Client: The target is ribosomal RNA large subunit methyltransferase H from Gracilibacteria bacterium.

Target sequence: MIKIYIFVDSYKHFENSIKEYEKRLGKDIELIKIKPSKKTDSNSIIIDETNLLKEKLKKEKAYKVVLNPNGKSFQTETFLDFVERKKLNYGNLVFCVGGAYGFDYKLLKSSIDFEMKLGDFTMPHSLALLVLLEQIYRIQMMKKGTSYHK

Starting minibinder sequence: HKLTEAEKKAEIAVLNARLDRLQARLLQVLKEYSKADKGGKKEKEAEAEEVALQKMDAYQQILDIRAQ

Co-folded model of the target and the binder:
């Protein structure tokens, strides 16, 4: 089981594409939208959202991955191996996608197991979610023998 | 008229090559996004979404071929 936490009010124009990926992935994933902080100061938003995520993660019995621009990147095949090994070893896998300002990753560190990046670029959180969903979909298709690995 | 196993393999190979090109395009679009101004960012968001949907379509075509 893969669970994805995302801090977002709405996916905006990505709504249809994210819903289509969610439909195709079916019961293999669960998307959980968390309402962003209502504060106006970026530092206050970061701390609020970090603490709320830490609270949610206390209830998760899973391997916990946060998207961090300074995290470790994967090639497609190593991402497949990572996901499958962590699911086998921990039963469940959780991905965490930050809001507009990201998290306080130092404060978050005690609550997570791994920091991942999608690449050497910054992007809005709904686009990051779409890219993550695409990468998860790709590795699920590789498992079903729909890739050049077959 | 049904495809032979060799024909299925050939069509899947073409689709996998397309997926590789789409992946490279997606990474390039995301790189361009990070360097773009506000108007350019919006254009790159739409382009990234289109590429993601084209990849989904290619994966579905592979599944359809294999189901034959």
């Amino acid at each position: 089981m893969i669970k994805i936490y995302i801090f977002v009010d709405s996916y905006k124009h990505f709504e249809n594409s994210i819903k289509e990926y969610e439909k195709r992935l079916g019961k293999d994933i669960e998307l959980i939208k968390i309402k962003p902080s209502k504060k106006t100061d970026s530092n206050s938003i970061i701390i609020d959202e970090t603490n709320l995520l830490k609270e949610k993660l206390k209830k998760e019995k899973a391997y916990k991955v946060v998207l961090n621009p300074n995290g470790k990147s994967f090639q497609t095949e190593t991402f497949l191996d990572f996901v499958e090994r962590k699911k086998l070893n921990y039963g469940n896998l959780v991905f965490c996608v930050g809001g507009a300002y990201g998290f306080d990753y130092k404060l978050l560190k005690s609550s997570i197991d791994f920091e991942m990046k999608l690449g050497d670029f910054t992007m809005p959180h709904s686009l990051a979610l779409l890219v993550l969903l695409e990468q998860i979909y790709r590795i699920q298709m590789m498992k079903k023998g729909t890739s050049y690995h077959k | 008229h049904k495809l032979t196993e060799a024909e299925k393999k050939a069509e899947i190979a073409v689709l996998n090559a397309r997926l590789d090109r789409l992946q490279a395009r997606l990474l390039q679009v995301l790189k361009e996004y990070s360097k773009a101004d506000k108007g350019g960012k919006k254009e790159k968001e739409a382009e990234a979404e289109e590429v993601a949907l084209q990849k989904m379509d290619a994966y579905q075509q592979i599944l359809d071929i294999r189901a034959q």

Consultant: All structures and binding effects here are computed predictions, not measurements.

Client: The binder's Y33, on helix 1, rests against the target's T122, M123 and P124. Were the binder to carry Y33E, how would it fare?

Consultant: It is predicted to do worse than the starting design, which remains the parent, meaning the best design so far. E33 reaches only P124. A smaller, charged side chain probably covers this largely nonpolar loop less well than a ring does.

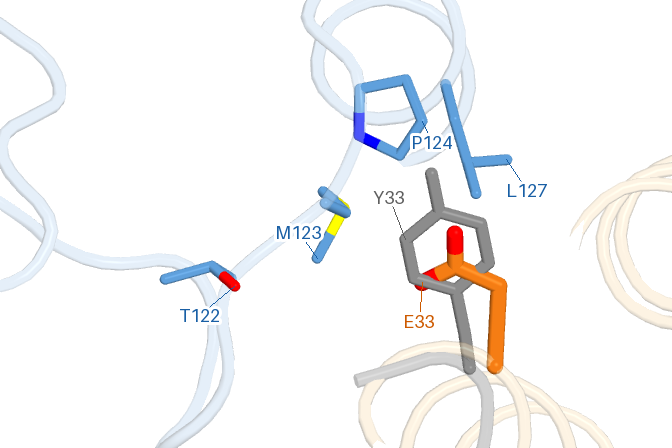
Y33E beside target residues T122, M123, P124 and L127, with the old side chain gray, the new one orange and the target's residues blue. In every panel, a dashed line is a polar contact in that particular model; the text counts only contacts that most of the models share.

Client: On binder helix 2, Q60 hydrogen-bonds to the target's R24. Should I prioritize Q60W when choosing which binders to make?

Consultant: No, deprioritize it; predicted binding falls. W60 lies against R24 without the hydrogen bond. Some packing appears elsewhere, but apparently too little to make up for that polar interaction.

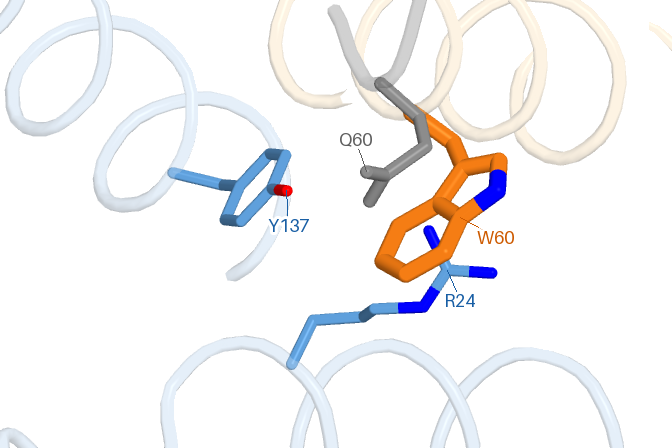
Q60W with the target's R24 and Y137.

Client: The binder's Y59, on helix 2, packs against the target's Y137, R138 and M141. Does Y59Q strengthen predicted binding?

Consultant: No, predicted binding stays about the same, so the parent keeps Y59. Glutamine touches the same residues and adds a hydrogen bond to R138, which may offset losing the ring.

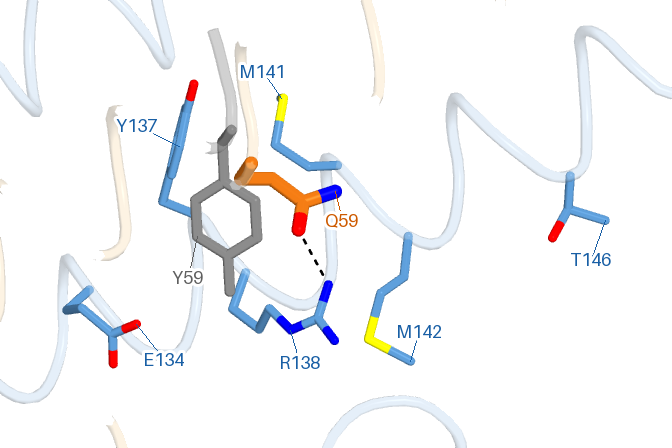
Y59Q among target residues including Y137, R138 and M141.

Client: The binder's E49, on helix 2, touches the target's F14, S17 and L130 and hydrogen-bonds to S17. How would E49P fare together with Y59M, which replaces the ring beside the target's Y137, R138 and M141?

Consultant: Likely far worse than the parent. The predictions give no reliable bound arrangement, so there are no new contacts to interpret. Proline may disrupt the helix, but the effects of the two substitutions cannot be separated.

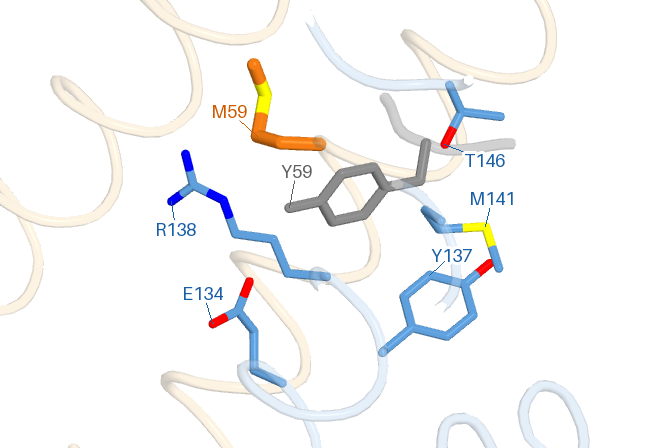
Y59M, with the variant laid onto the parent's pose, near the target's Y137, R138 and M141.

Client: L30, on binder helix 1, sits against the target's M123, L127 and V131. Should I prioritize L30F?

Consultant: No, binding is expected to fall. F30 keeps those neighbors and adds the target's F121, while the binder's Y33 loses touch with M123. The ring may crowd a patch that leucine already fits.

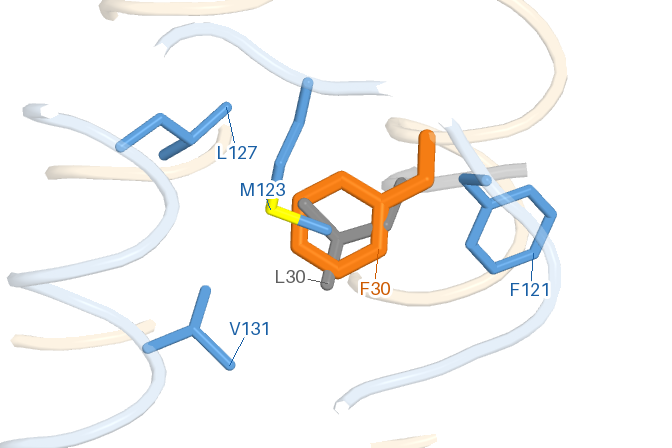
L30F with the target's F121, M123, L127 and V131.

Client: E45, on binder helix 2, hydrogen-bonds to the target's H13 and leans on F14. Does E45L strengthen modelled binding?

Consultant: Yes, it strengthens binding in the predictions, and this design becomes the parent. L45 nestles against the target's H13, F14 and L127, suggesting that this spot favors nonpolar packing over a charged hydrogen-bond partner. The binder's E49 also gains a hydrogen bond to the backbone of the target's S17, though it loses contact with L130.

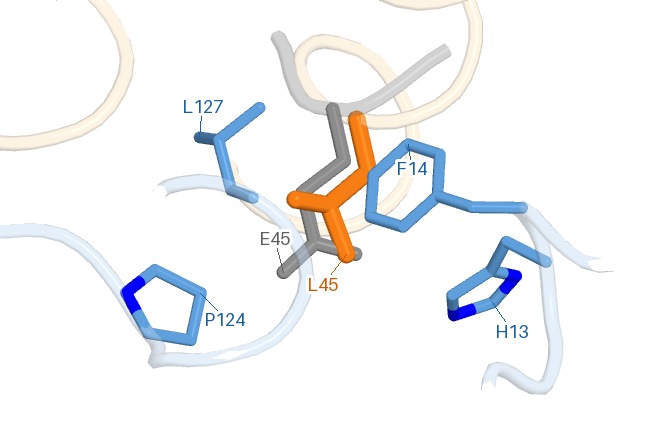
E45L with the target's H13, F14, P124 and L127.

Client: In this parent, the binder's Y59 hydrogen-bonds to the target's R138 as well as packing against Y137, R138 and M141. How would a binder carrying Y59F fare?

Consultant: Likely worse than the parent. F59 keeps the packing but lacks the hydroxyl for that hydrogen bond. Since glutamine is tolerated here, a polar group seems useful.

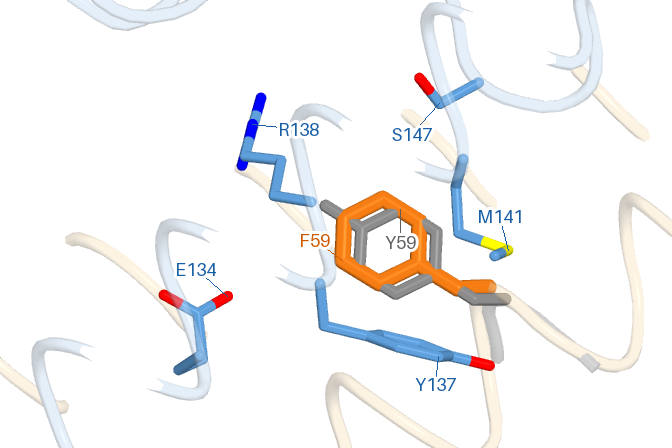
Y59F near the target's E134, Y137, R138 and M141.

Client: The binder's D20, on helix 1, has no consistent target contact in this parent. Its E49 touches the target's F14 and S17, hydrogen-bonding to the side chain and backbone of S17. Should I prioritize D20L with E49Q?

Consultant: No, deprioritize the pair; computed binding falls. L20 finds no lasting partner either. Q49 keeps the bond to the S17 side chain and reaches the target's L130, but bonds to the backbone at H13 instead of S17. This design alone cannot show which substitution is costly.

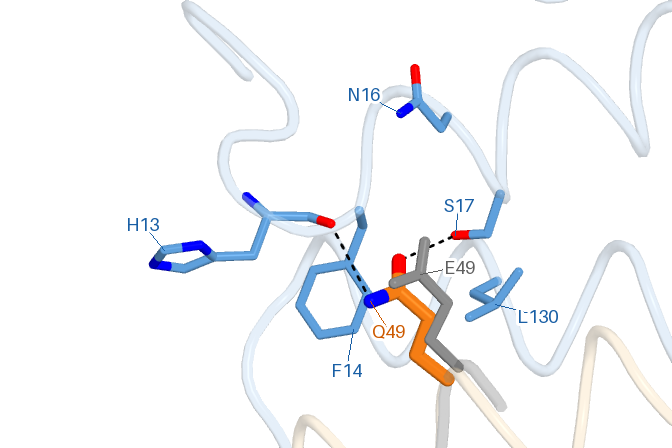
E49Q in the design also carrying D20L, with the target's H13, F14, S17 and L130.

Client: Does E49Q alone, changing that same glutamate beside the target's F14 and S17, strengthen predicted binding?

Consultant: No, predicted binding gets weaker. Q49 still touches both residues and bonds to the S17 side chain, but the backbone hydrogen bond is gone. A charged carboxylate, which accepts hydrogen bonds at both oxygens, probably suits this site better than a neutral amide.

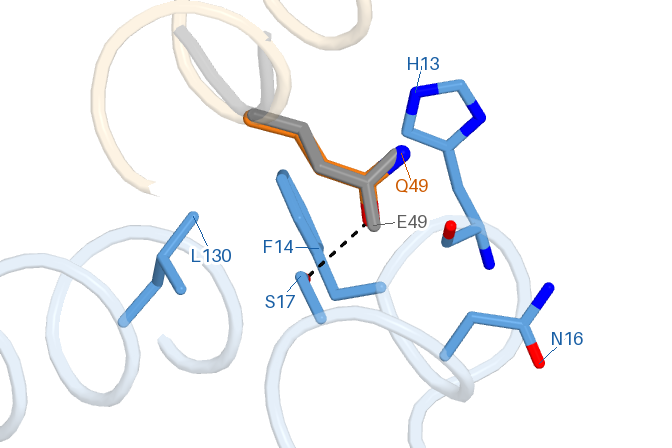
E49Q alone, with the target's H13, F14, N16, S17 and L130.

Client: R66, on binder helix 2, touches the target's G145 and hydrogen-bonds to its backbone. How would R66K fare alongside E49M, which replaces the acid bonded to the target's S17?

Consultant: The prediction is far worse than for the parent, and the binder cannot be placed on the target with confidence. Losing the acid at binder position 49 is a plausible cause, though R66K may contribute.

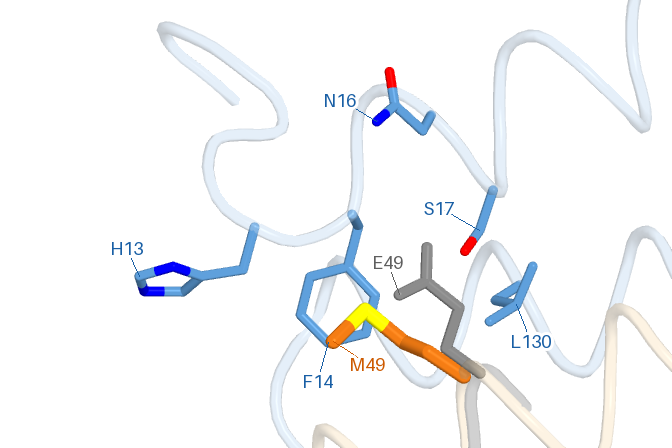
E49M with the target's H13, F14, N16, S17 and L130.

Client: The binder's L45 contacts the target's H13, F14 and L127, while its Y59 lies against the target's Y137, R138 and M141 and bonds to R138. Does L45E with Y59L deserve priority?

Consultant: No, predicted binding falls sharply. E45 recovers its hydrogen bond to H13 but gives up L127, and L59 keeps the packing without the bond to R138. Reversing a favorable substitution and removing the polar group at 59 probably both cost something, in unknown proportions.

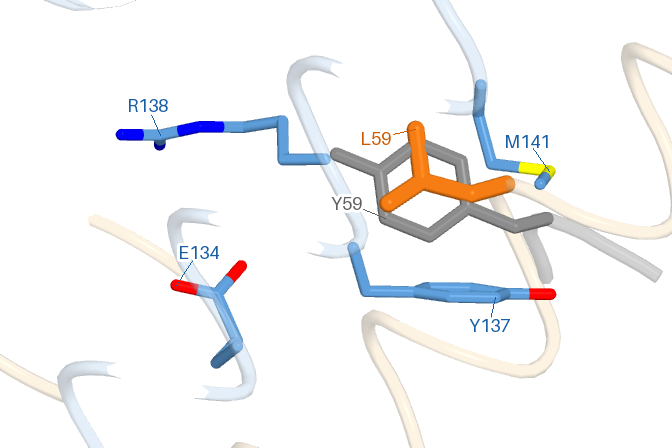
Y59L with the target's E134, Y137, R138 and M141.

Client: L26, on binder helix 1, only grazes the target's E134. Does L26W strengthen computed binding?

Consultant: Yes, predicted binding is much stronger, and L26W joins E45L in the parent. W26 spreads across L130, V131 and E134 on a target helix. The broad indole ring probably fills space that leucine leaves empty, burying more nonpolar surface.

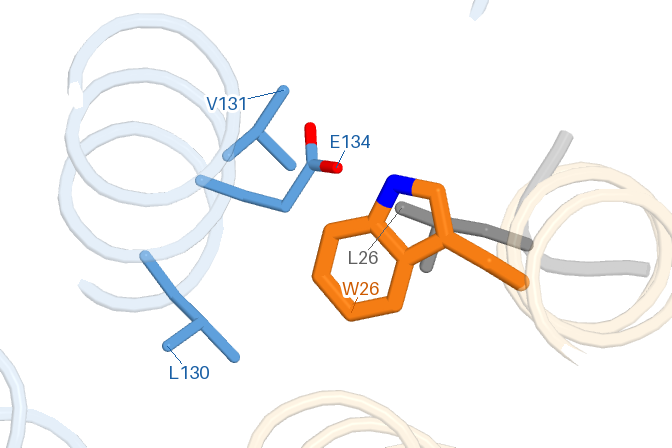
L26W with the target's L130, V131 and E134.

Client: K31, on binder helix 1, now hardly reaches the target's F121, and the binder's R66 still touches the target's G145 and bonds to its backbone. Were the binder to carry K31Q and R66M, how would it fare?

Consultant: Likely better than the parent, so both are carried forward. Q31 settles against F121, and M66 loses the hydrogen bond but lies along the target's G145 and T146. The binder's N16 also gains a hydrogen bond to the T146 backbone. Closer packing or less positive charge could explain the gain, and neither substitution can take the credit alone.

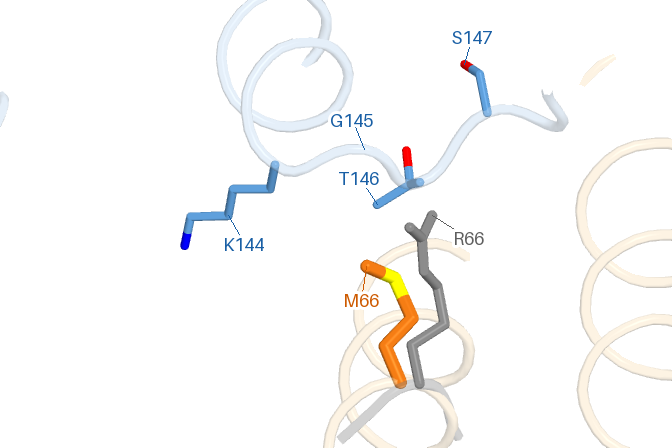
R66M with the target's K144, G145, T146 and S147.

Client: S34, on binder helix 1, hydrogen-bonds to the backbone of the target's T122. Should I prioritize S34I?

Consultant: There is no particular reason to; predicted binding is essentially unchanged, and S34 stays. I34 trades the hydrogen bond for contact with the target's F121, which the binder's Q31 then stops touching. The gain and losses seem to cancel.

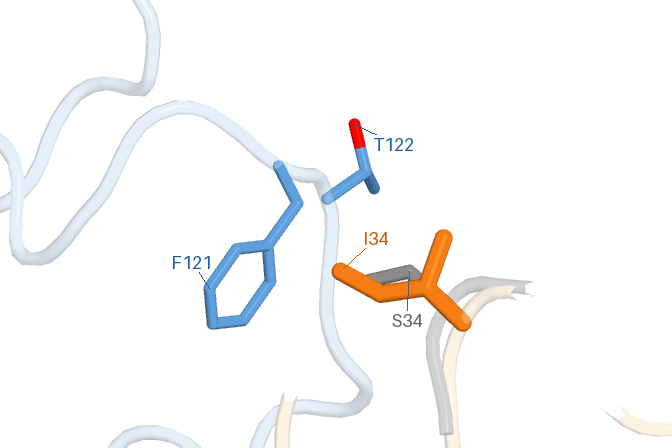
S34I with the target's F121 and T122.

Client: The binder's E49 still touches the target's F14 and S17, bonding to the serine's side chain and backbone. Does E49D strengthen predicted binding?

Consultant: No, it is expected to stay about the same, and the parent keeps E49. Although shorter, D49 preserves those hydrogen bonds and the contact with F14. Set beside E49Q, this suggests that the carboxylate matters more than side-chain length.

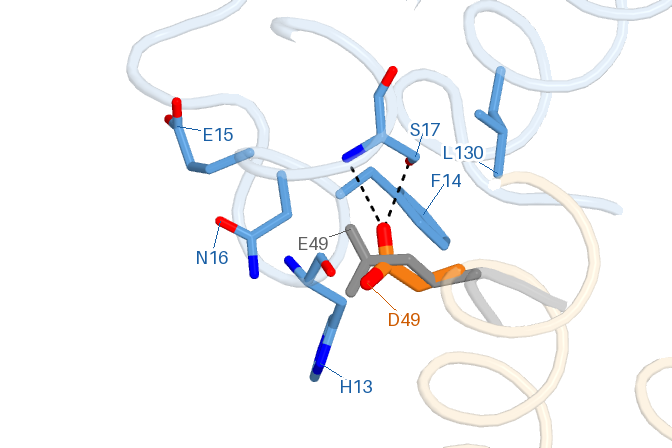
E49D among target residues including H13, F14, N16 and S17.

Client: The binder's Q31 rests on the target's F121. How would Q31D fare?

Consultant: Likely on par with the parent, so Q31 stays. D31 also touches F121, which suggests that this contact does not specifically need glutamine.

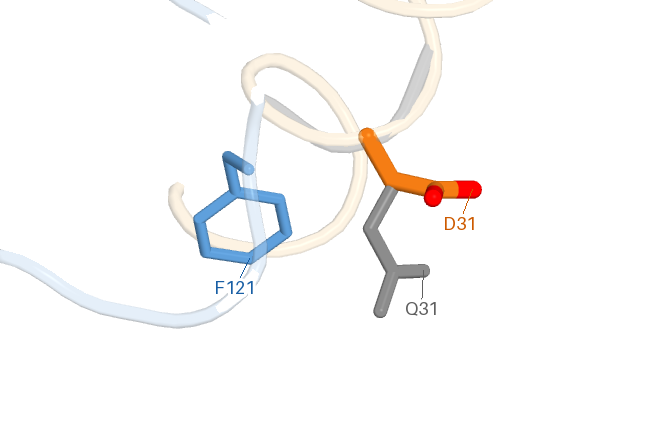
Q31D with the target's F121.

Client: Which design comes out best overall?

Consultant: The one carrying L26W, K31Q, E45L and R66M. It is predicted to bind far better than the starting design, and its interface is modelled with confidence.

Final sequence: HKLTEAEKKAEIAVLNARLDRLQARWLQVLQEYSKADKGGKKEKLAEAEEVALQKMDAYQQILDIMAQ

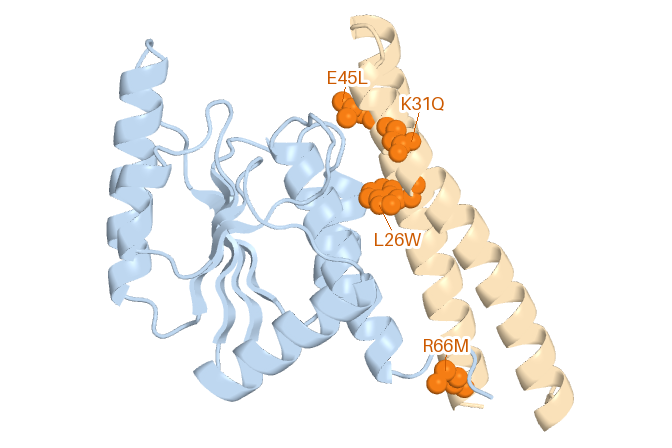
The whole final complex, with the target pale blue, the binder pale orange and the side chains that differ from the start as orange spheres.

Client: What does this target want from a binder?

Consultant: The predictions favor well-fitted nonpolar coverage of the target's F14, L127, L130 and V131. The clearest gains come from tryptophan at binder position 26 and leucine at 45, with the binder's L30 and Y33 covering the neighboring surface toward the target's F121 and P124.

They also favor particular polar groups on binder helix 2. Position 49 does best with glutamate or aspartate facing the target's S17. Position 59 accepts tyrosine or glutamine beside the target's Y137 and M141, although the hydrogen bond to R138 is absent from the final model and may not be the whole explanation. The binder's Q31 and M66 are favored as a pair, with aspartate tolerated at 31. Its A52, L53, K55, M56 and L63 also line the interface, with K55 forming a salt bridge to the target's E134, but their preferences are untested.

The predictions argue against removing the acid at binder position 49, placing glutamate at 33 or 45, or stripping the polar group from 59. Extra bulk appears to help where there is room, as at 26, whereas phenylalanine at 30 and tryptophan at 60 are both expected to weaken binding.